The site on this pyridoxamine 5'-phosphate oxidase family protein poses a mixed chemical problem. Its strands and loops present nonpolar side chains beside charged ones and polar backbone groups, so a binder must cover the greasy surface while replacing the hydrogen bonds that polar atoms lose with their water. All structures here are generated by modelling, and all effects on binding are predicted from them rather than measured.

Target sequence: MTGYTHDGPQILDADASWDLVEGTHVARLAVSVRGEPDIYPVTVRAHQRTLAFRTVPGTKLATLATNERVALEWDHVDDDGAWSVVARGTAHRVRNEHEVDAVQDGADPLVPTVDVPTEEWVVVEARELTGRRFARSED

Starting minibinder, 79 residues: MSEIEKRARELVEAIRKIPPSEYNNEGLEKNRKRFKEMLKRFDRKERAEIFKLVVELGEDLPDEKILFFQVLLDLVGEN

The binder meets the site mainly through helix 4, with further contacts from helix 2 and the loop before it. Each step makes substitutions in the incumbent, the best design so far. Residues belong to the binder unless marked as the target's.

## Step 1: positions 44 and 67

We change R to L at position 44 and L to R at position 67. R44, in helix 3, has no stable contact with the target, while L67, in helix 4, rests against target V26, P41, V42 and T43. The variant is predicted to bind far worse, and no reliable complex emerges. A likely cause is the cost of burying arginine's charge against a largely nonpolar patch.

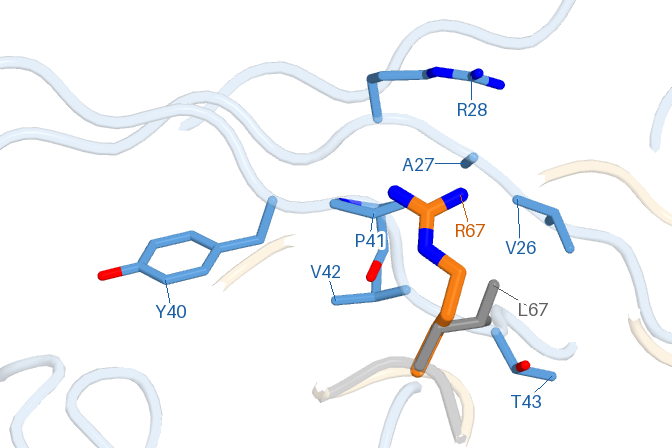
L to R at position 67, overlaid on the earlier pose, with the old side chain gray, the new one orange and target residues including V26, P41, V42 and T43 blue. Each close-up shows one of several predicted models, with close polar atoms joined by dashes; the text counts only contacts that most of the models share.

## Step 2: positions 52 and 70

The substitutions are K to R at position 52 and Q to R at position 70. K52 lacks a steady partner; Q70 lies against target V42 and T43 and hydrogen-bonds to the backbone of target T43 and R54. This pair underperforms badly in silico, leaving the binder's placement uncertain. Arginine probably cannot stand in for glutamine's compact amide, which both donates and accepts hydrogen bonds.

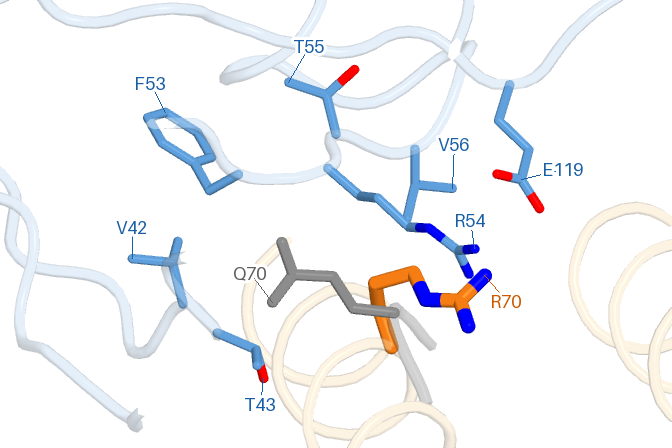
Q to R at position 70, with target V42, T43 and R54.

## Step 3: positions 23 and 63

Here we change Y to G at position 23 and D to M at position 63. Loop residue Y23 makes a backbone hydrogen bond to target R28. D63 touches target Y40 and forms a salt bridge with target K60.

Predicted binding is worse. G23 only grazes target V26, and M63 lies against target I39 and Y40. E64 also loses target P41, and L67 loses target T43. Either a floppier loop or the missing charge pair could contribute.

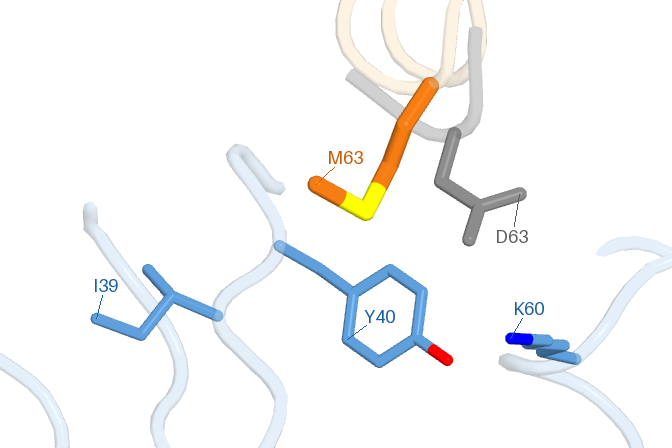
D to M at position 63, with target I39, Y40 and K60.

## Step 4: positions 66 and 74

Helix 4 takes I to H at position 66 and D to Y at position 74. I66 nestles among target Y40, V56, T59 and L61, and D74 pairs with the charge of target R54. The design underperforms by a wide margin in silico and yields no trustworthy pose. Making a hydrophobic contact polar and removing a salt bridge may both be costly.

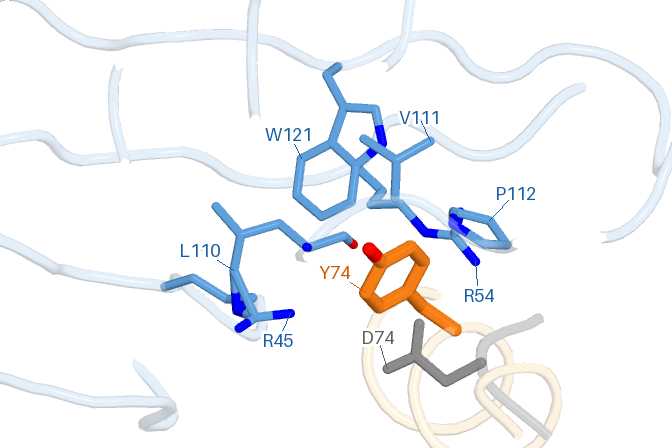
D to Y at position 74, overlaid on the earlier pose, with target R45, R54 and P112.

## Step 5: positions 64 and 69

Next come E to I at position 64 and F to Q at position 69. E64 contacts target P41, while the F69 ring covers target V56 and T59. Binding is predicted to be much worse. Without a dependable model of the complex, this step alone cannot tell us which substitution matters.

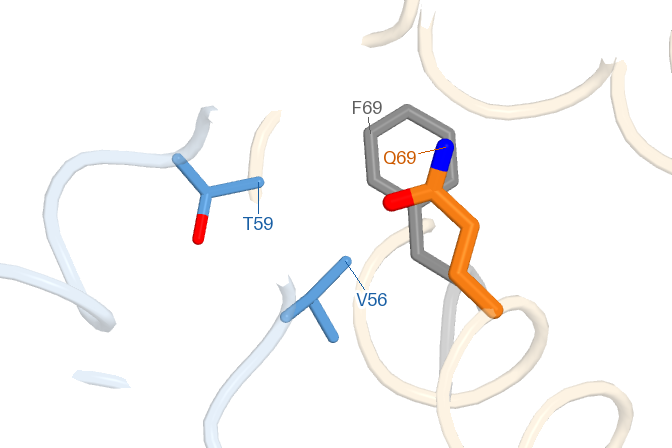
F to Q at position 69, with target V56 and T59.

## Step 6: positions 67 and 70

We change L to F at position 67 and Q to S at position 70. Both original residues touch target V42 and T43, and Q70 also bonds to the target backbone. The variant underperforms severely in silico, with no well-defined binding mode. Phenylalanine may be too bulky for leucine's place, and serine too short to reach glutamine's partners.

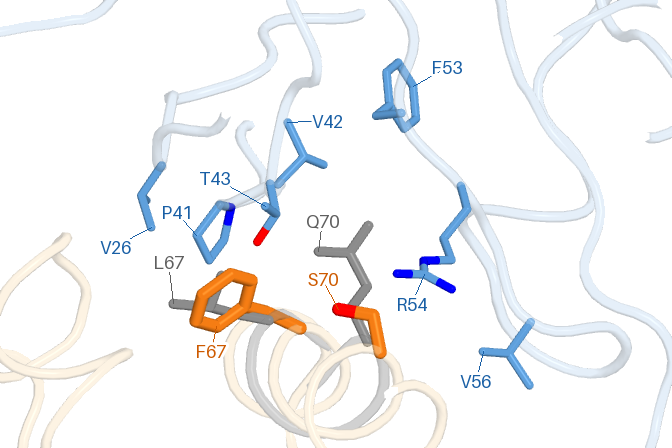
L to F at position 67 and Q to S at position 70, with target V26, P41, V42, T43 and R54.

## Step 7: positions 44 and 69

This step combines R to L at position 44 with F to Q at position 69. R44 has no lasting target contact, and F69 lies over target V56 and T59. Predicted binding is about unchanged, so the incumbent stays.

L44 finds no partner, and Q69 keeps only target V56. Since these substitutions are tolerated together, arginine at 67 and isoleucine at 64 become the likelier causes of the losses in steps 1 and 5.

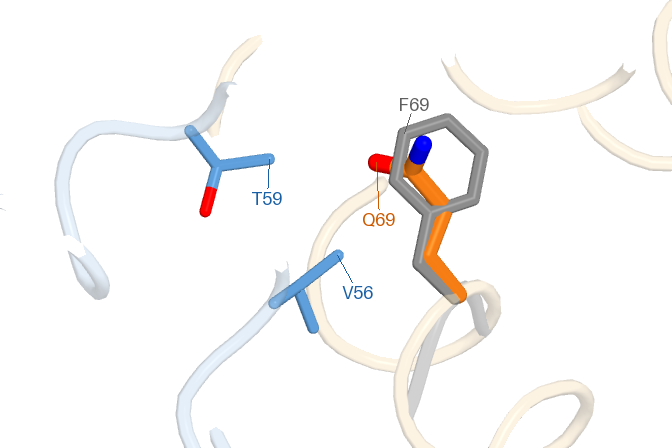
F to Q at position 69, beside target V56 and T59.

## Step 8: positions 55 and 76

The substitutions are V to P at position 55 and V to L at position 76. V55, in helix 3, brushes target V56, P57 and G58; V76 has no steady contact. In silico the variant roughly matches the incumbent, and it is not kept. P55 skims target P57, and L73 gains target V56. Proline often disturbs helices, but these peripheral changes appear to cost little overall.

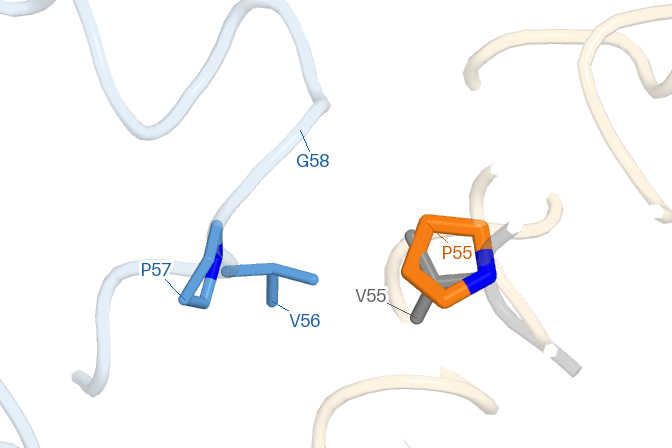
V to P at position 55, with target V56, P57 and G58.

## Step 9: positions 25 and 77

We change N to P at position 25 and G to F at position 77. N25, in helix 2, touches target H25 and hydrogen-bonds to it and to the backbone of target V26. G77 has no stable partner. The pair is predicted to bind far worse and cannot be placed reliably. Proline has no polar side chain to make those bonds, a plausible explanation, though the phenylalanine may contribute.

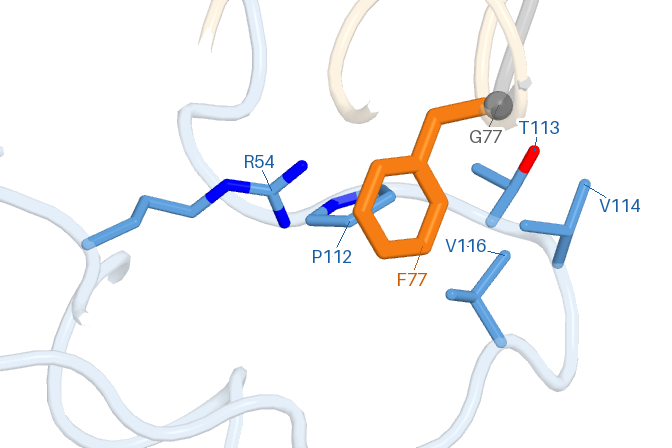
G to F at position 77, overlaid on the earlier pose, with target R54, P112, V114 and V116.

## Step 10: positions 51 and 76

Here we have F to V at position 51 and V to M at position 76. F51 makes glancing contact with target V56, and V76 has no consistent contact. The result underperforms heavily in silico, without a credible pose. The contacts do not explain this; losing the large ring might disturb the binder's own packing.

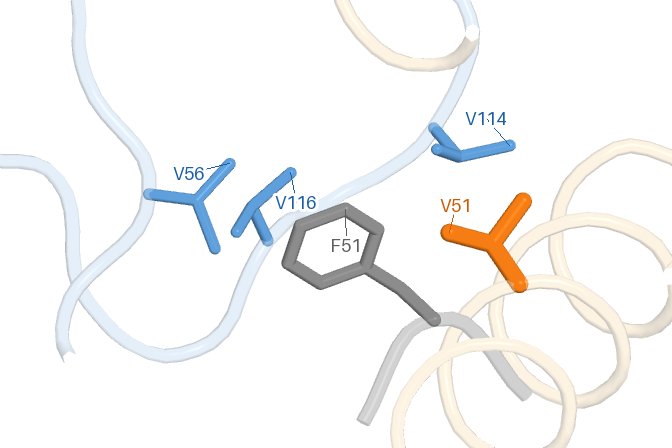
F to V at position 51, with target V56, V114 and V116.

## Step 11: positions 63 and 77

We change D to F at position 63 and G to Y at position 77. D63 touches target Y40 and pairs with target K60, while G77 has no steady partner. The variant outperforms the incumbent in silico and replaces it.

The pose shifts. F63 lies against target I39, Y40 and P41, and Y77 reaches target V116. F51 gains target P57, and N25 bonds to the backbone of target T24, although packing is lost between N25 and target H25 and between L67 and target T43. Added aromatic surface may outweigh the lost salt bridge, but neither substitution can be credited alone.

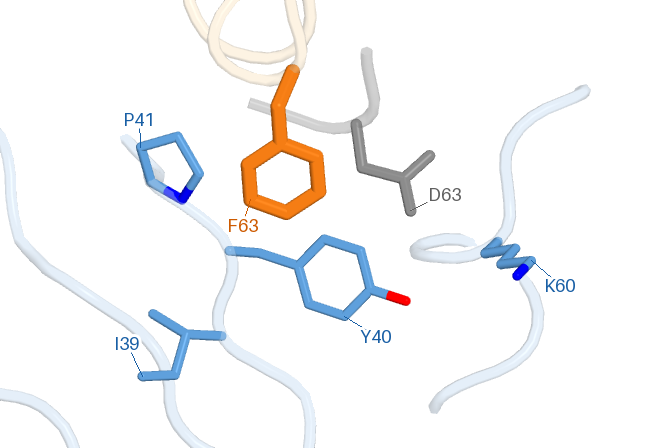
D to F at position 63, with target I39, Y40, P41 and K60.

## Step 12: positions 64 and 70

The substitutions are E to K at position 64 and Q to M at position 70. E64 touches target P41; Q70 touches target V42 and still bonds to the backbone of target T43 and R54. Predicted binding is far worse, and no convincing complex forms. Methionine is about glutamine's size but lacks its amide, which again suggests those bonds matter. The charge reversal at 64 may also hurt.

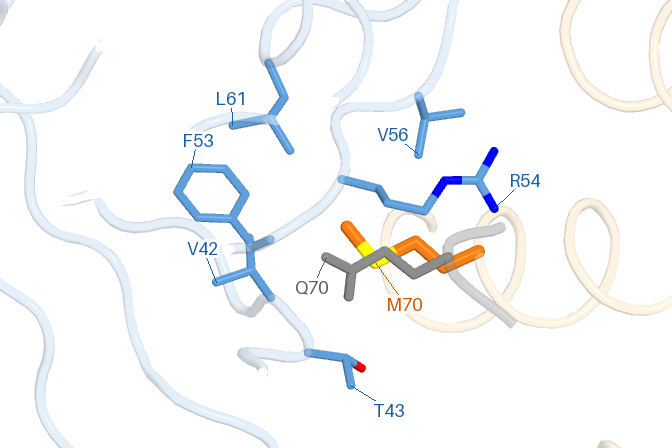
Q to M at position 70, with target V42, T43, R54 and L61.

## Step 13: positions 48 and 67

Next are A to V at position 48 and L to W at position 67. A48 has no regular target contact, and L67 sits against target V26, P41 and V42. The design underperforms greatly in silico, its pose unresolved. As with phenylalanine, a large ring probably fits poorly where leucine sits.

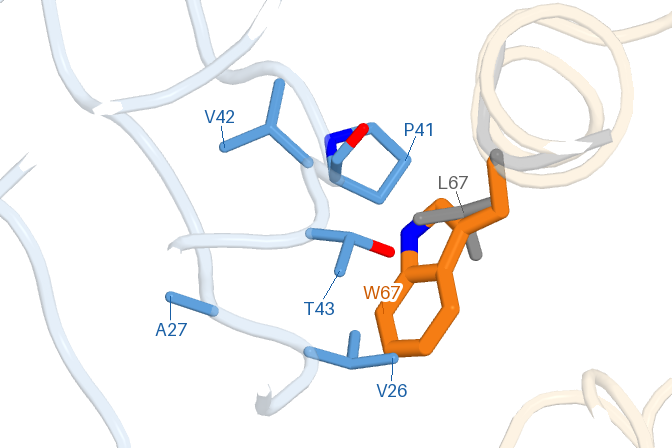
L to W at position 67, overlaid on the earlier pose, with target V26, P41, V42 and T43.

## Step 14: positions 28 and 63

We change L to V at position 28 and F to D at position 63. L28, in helix 2, now only skims target V26 and T43, while F63 covers target I39, Y40 and P41. This design is predicted to bind better and becomes the incumbent.

V28 settles against target V26, and D63 restores the salt bridge to target K60, despite the nearby negative charge of target D38. N25 regains its packing with target H25 but loses its bond to target T24, and I66 gains target V56. Valine may seat helix 2 more snugly, though its effect is not isolated. Phenylalanine at 63 is evidently dispensable in this setting.

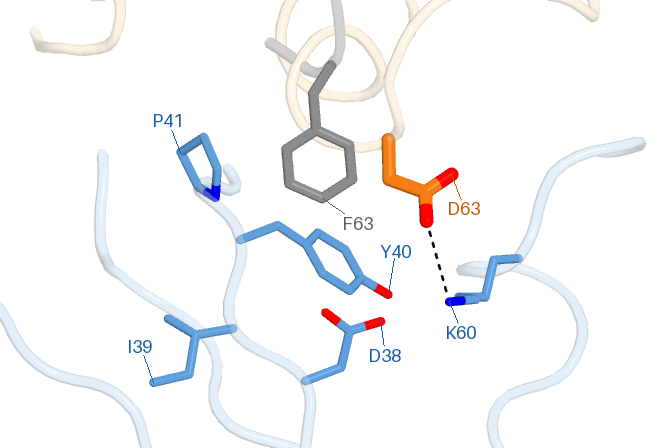
F to D at position 63, with target D38, Y40 and K60.

## Step 15: positions 43 and 77

The substitutions are D to S at position 43 and Y to E at position 77. Loop residue D43 has no stable partner, and Y77 lies along target V116, P117 and E119. The prediction is essentially a tie, and the incumbent stays.

E77 forms a salt bridge with target R54 but also touches the like-charged target E119, while I66 loses target V56. The new attraction may offset the repulsion and lost packing.

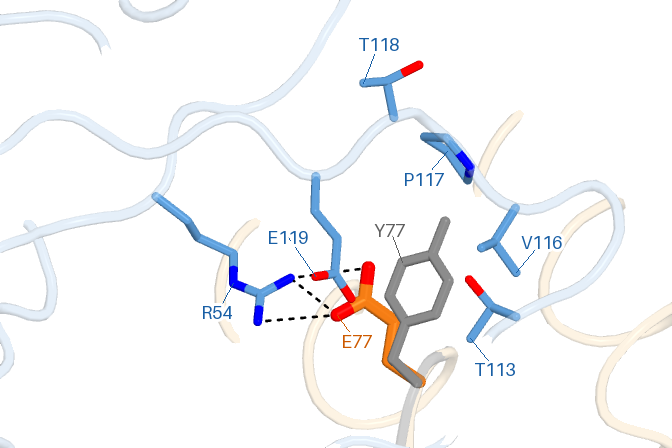
Y to E at position 77, with target R54, V116, P117 and E119.

## Step 16: positions 25 and 37

Helix 2 takes N to D at position 25 and E to K at position 37. N25 touches target H25 and bonds to the backbone of target V26; E37 has no steady contact. The variant outperforms the incumbent in silico, and both substitutions are kept.

D25 rests against target T24 and H25, hydrogen-bonding to that histidine's side chain and to the backbone of target H25 and V26. Q70 gains a further bond to target T43 and contact with target L61, while I66 loses target V56. A carboxylate is a strong acceptor and plausibly suits these donors. K37 has no stable partner, but an indirect effect remains possible.

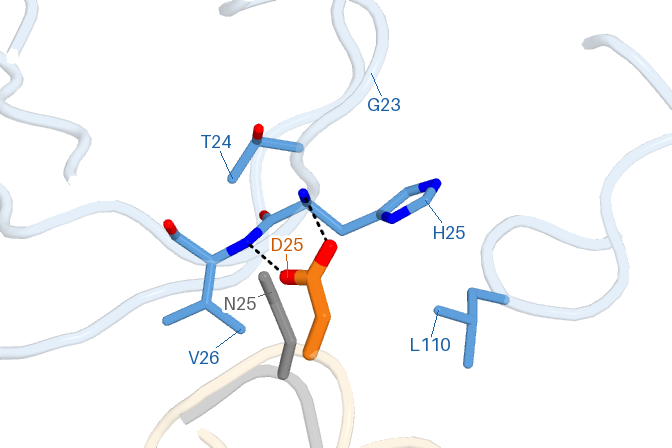
N to D at position 25, with target T24, H25 and V26.

## What this target asks of a binder

The best design is that of step 16, predicted to bind far better than the start, with a confidently modelled interface. It carries N to D at position 25, L to V at position 28, E to K at position 37 and G to Y at position 77.

Final sequence: MSEIEKRARELVEAIRKIPPSEYNDEGVEKNRKRFKKMLKRFDRKERAEIFKLVVELGEDLPDEKILFFQVLLDLVYEN

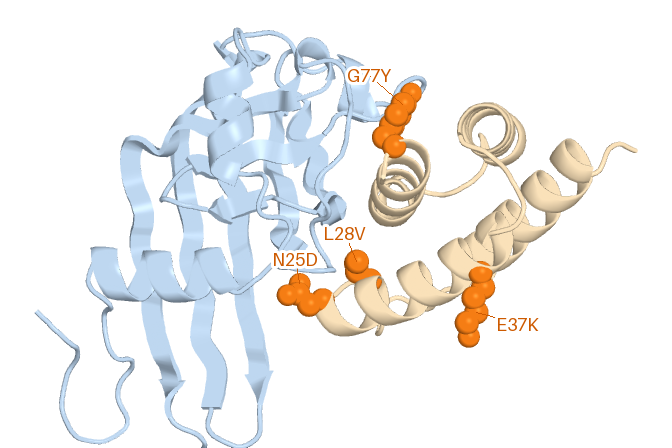
The whole final complex, with the target pale blue, the binder pale orange and side chains that differ from the start as orange spheres.

Because substitutions come in pairs, preferences at single positions are inferences. The predictions favor an interface carried by helix 4: isoleucine at 66 against target Y40 and L61, leucine at 67 against target V26, P41 and V42, and glutamine at 70 bonding to the backbone of target T43 and R54. Aspartates flank this center, with D63 pairing with target K60 and D74 with target R45 and R54. On helix 2, the predictions favor a short hydrogen-bond acceptor at 25 and a compact hydrophobic residue at 28.

There is some latitude at 63 and 69, and at 77, where tyrosine or glutamate can serve. The computed outcomes argue against charge or aromatic bulk at 67, histidine at 66, proline at 25, and replacing F51, E64, Q70 or D74. Overall, they favor closely fitting aliphatic side chains beside polar groups that satisfy the target's backbone, with acidic residues facing its basic ones.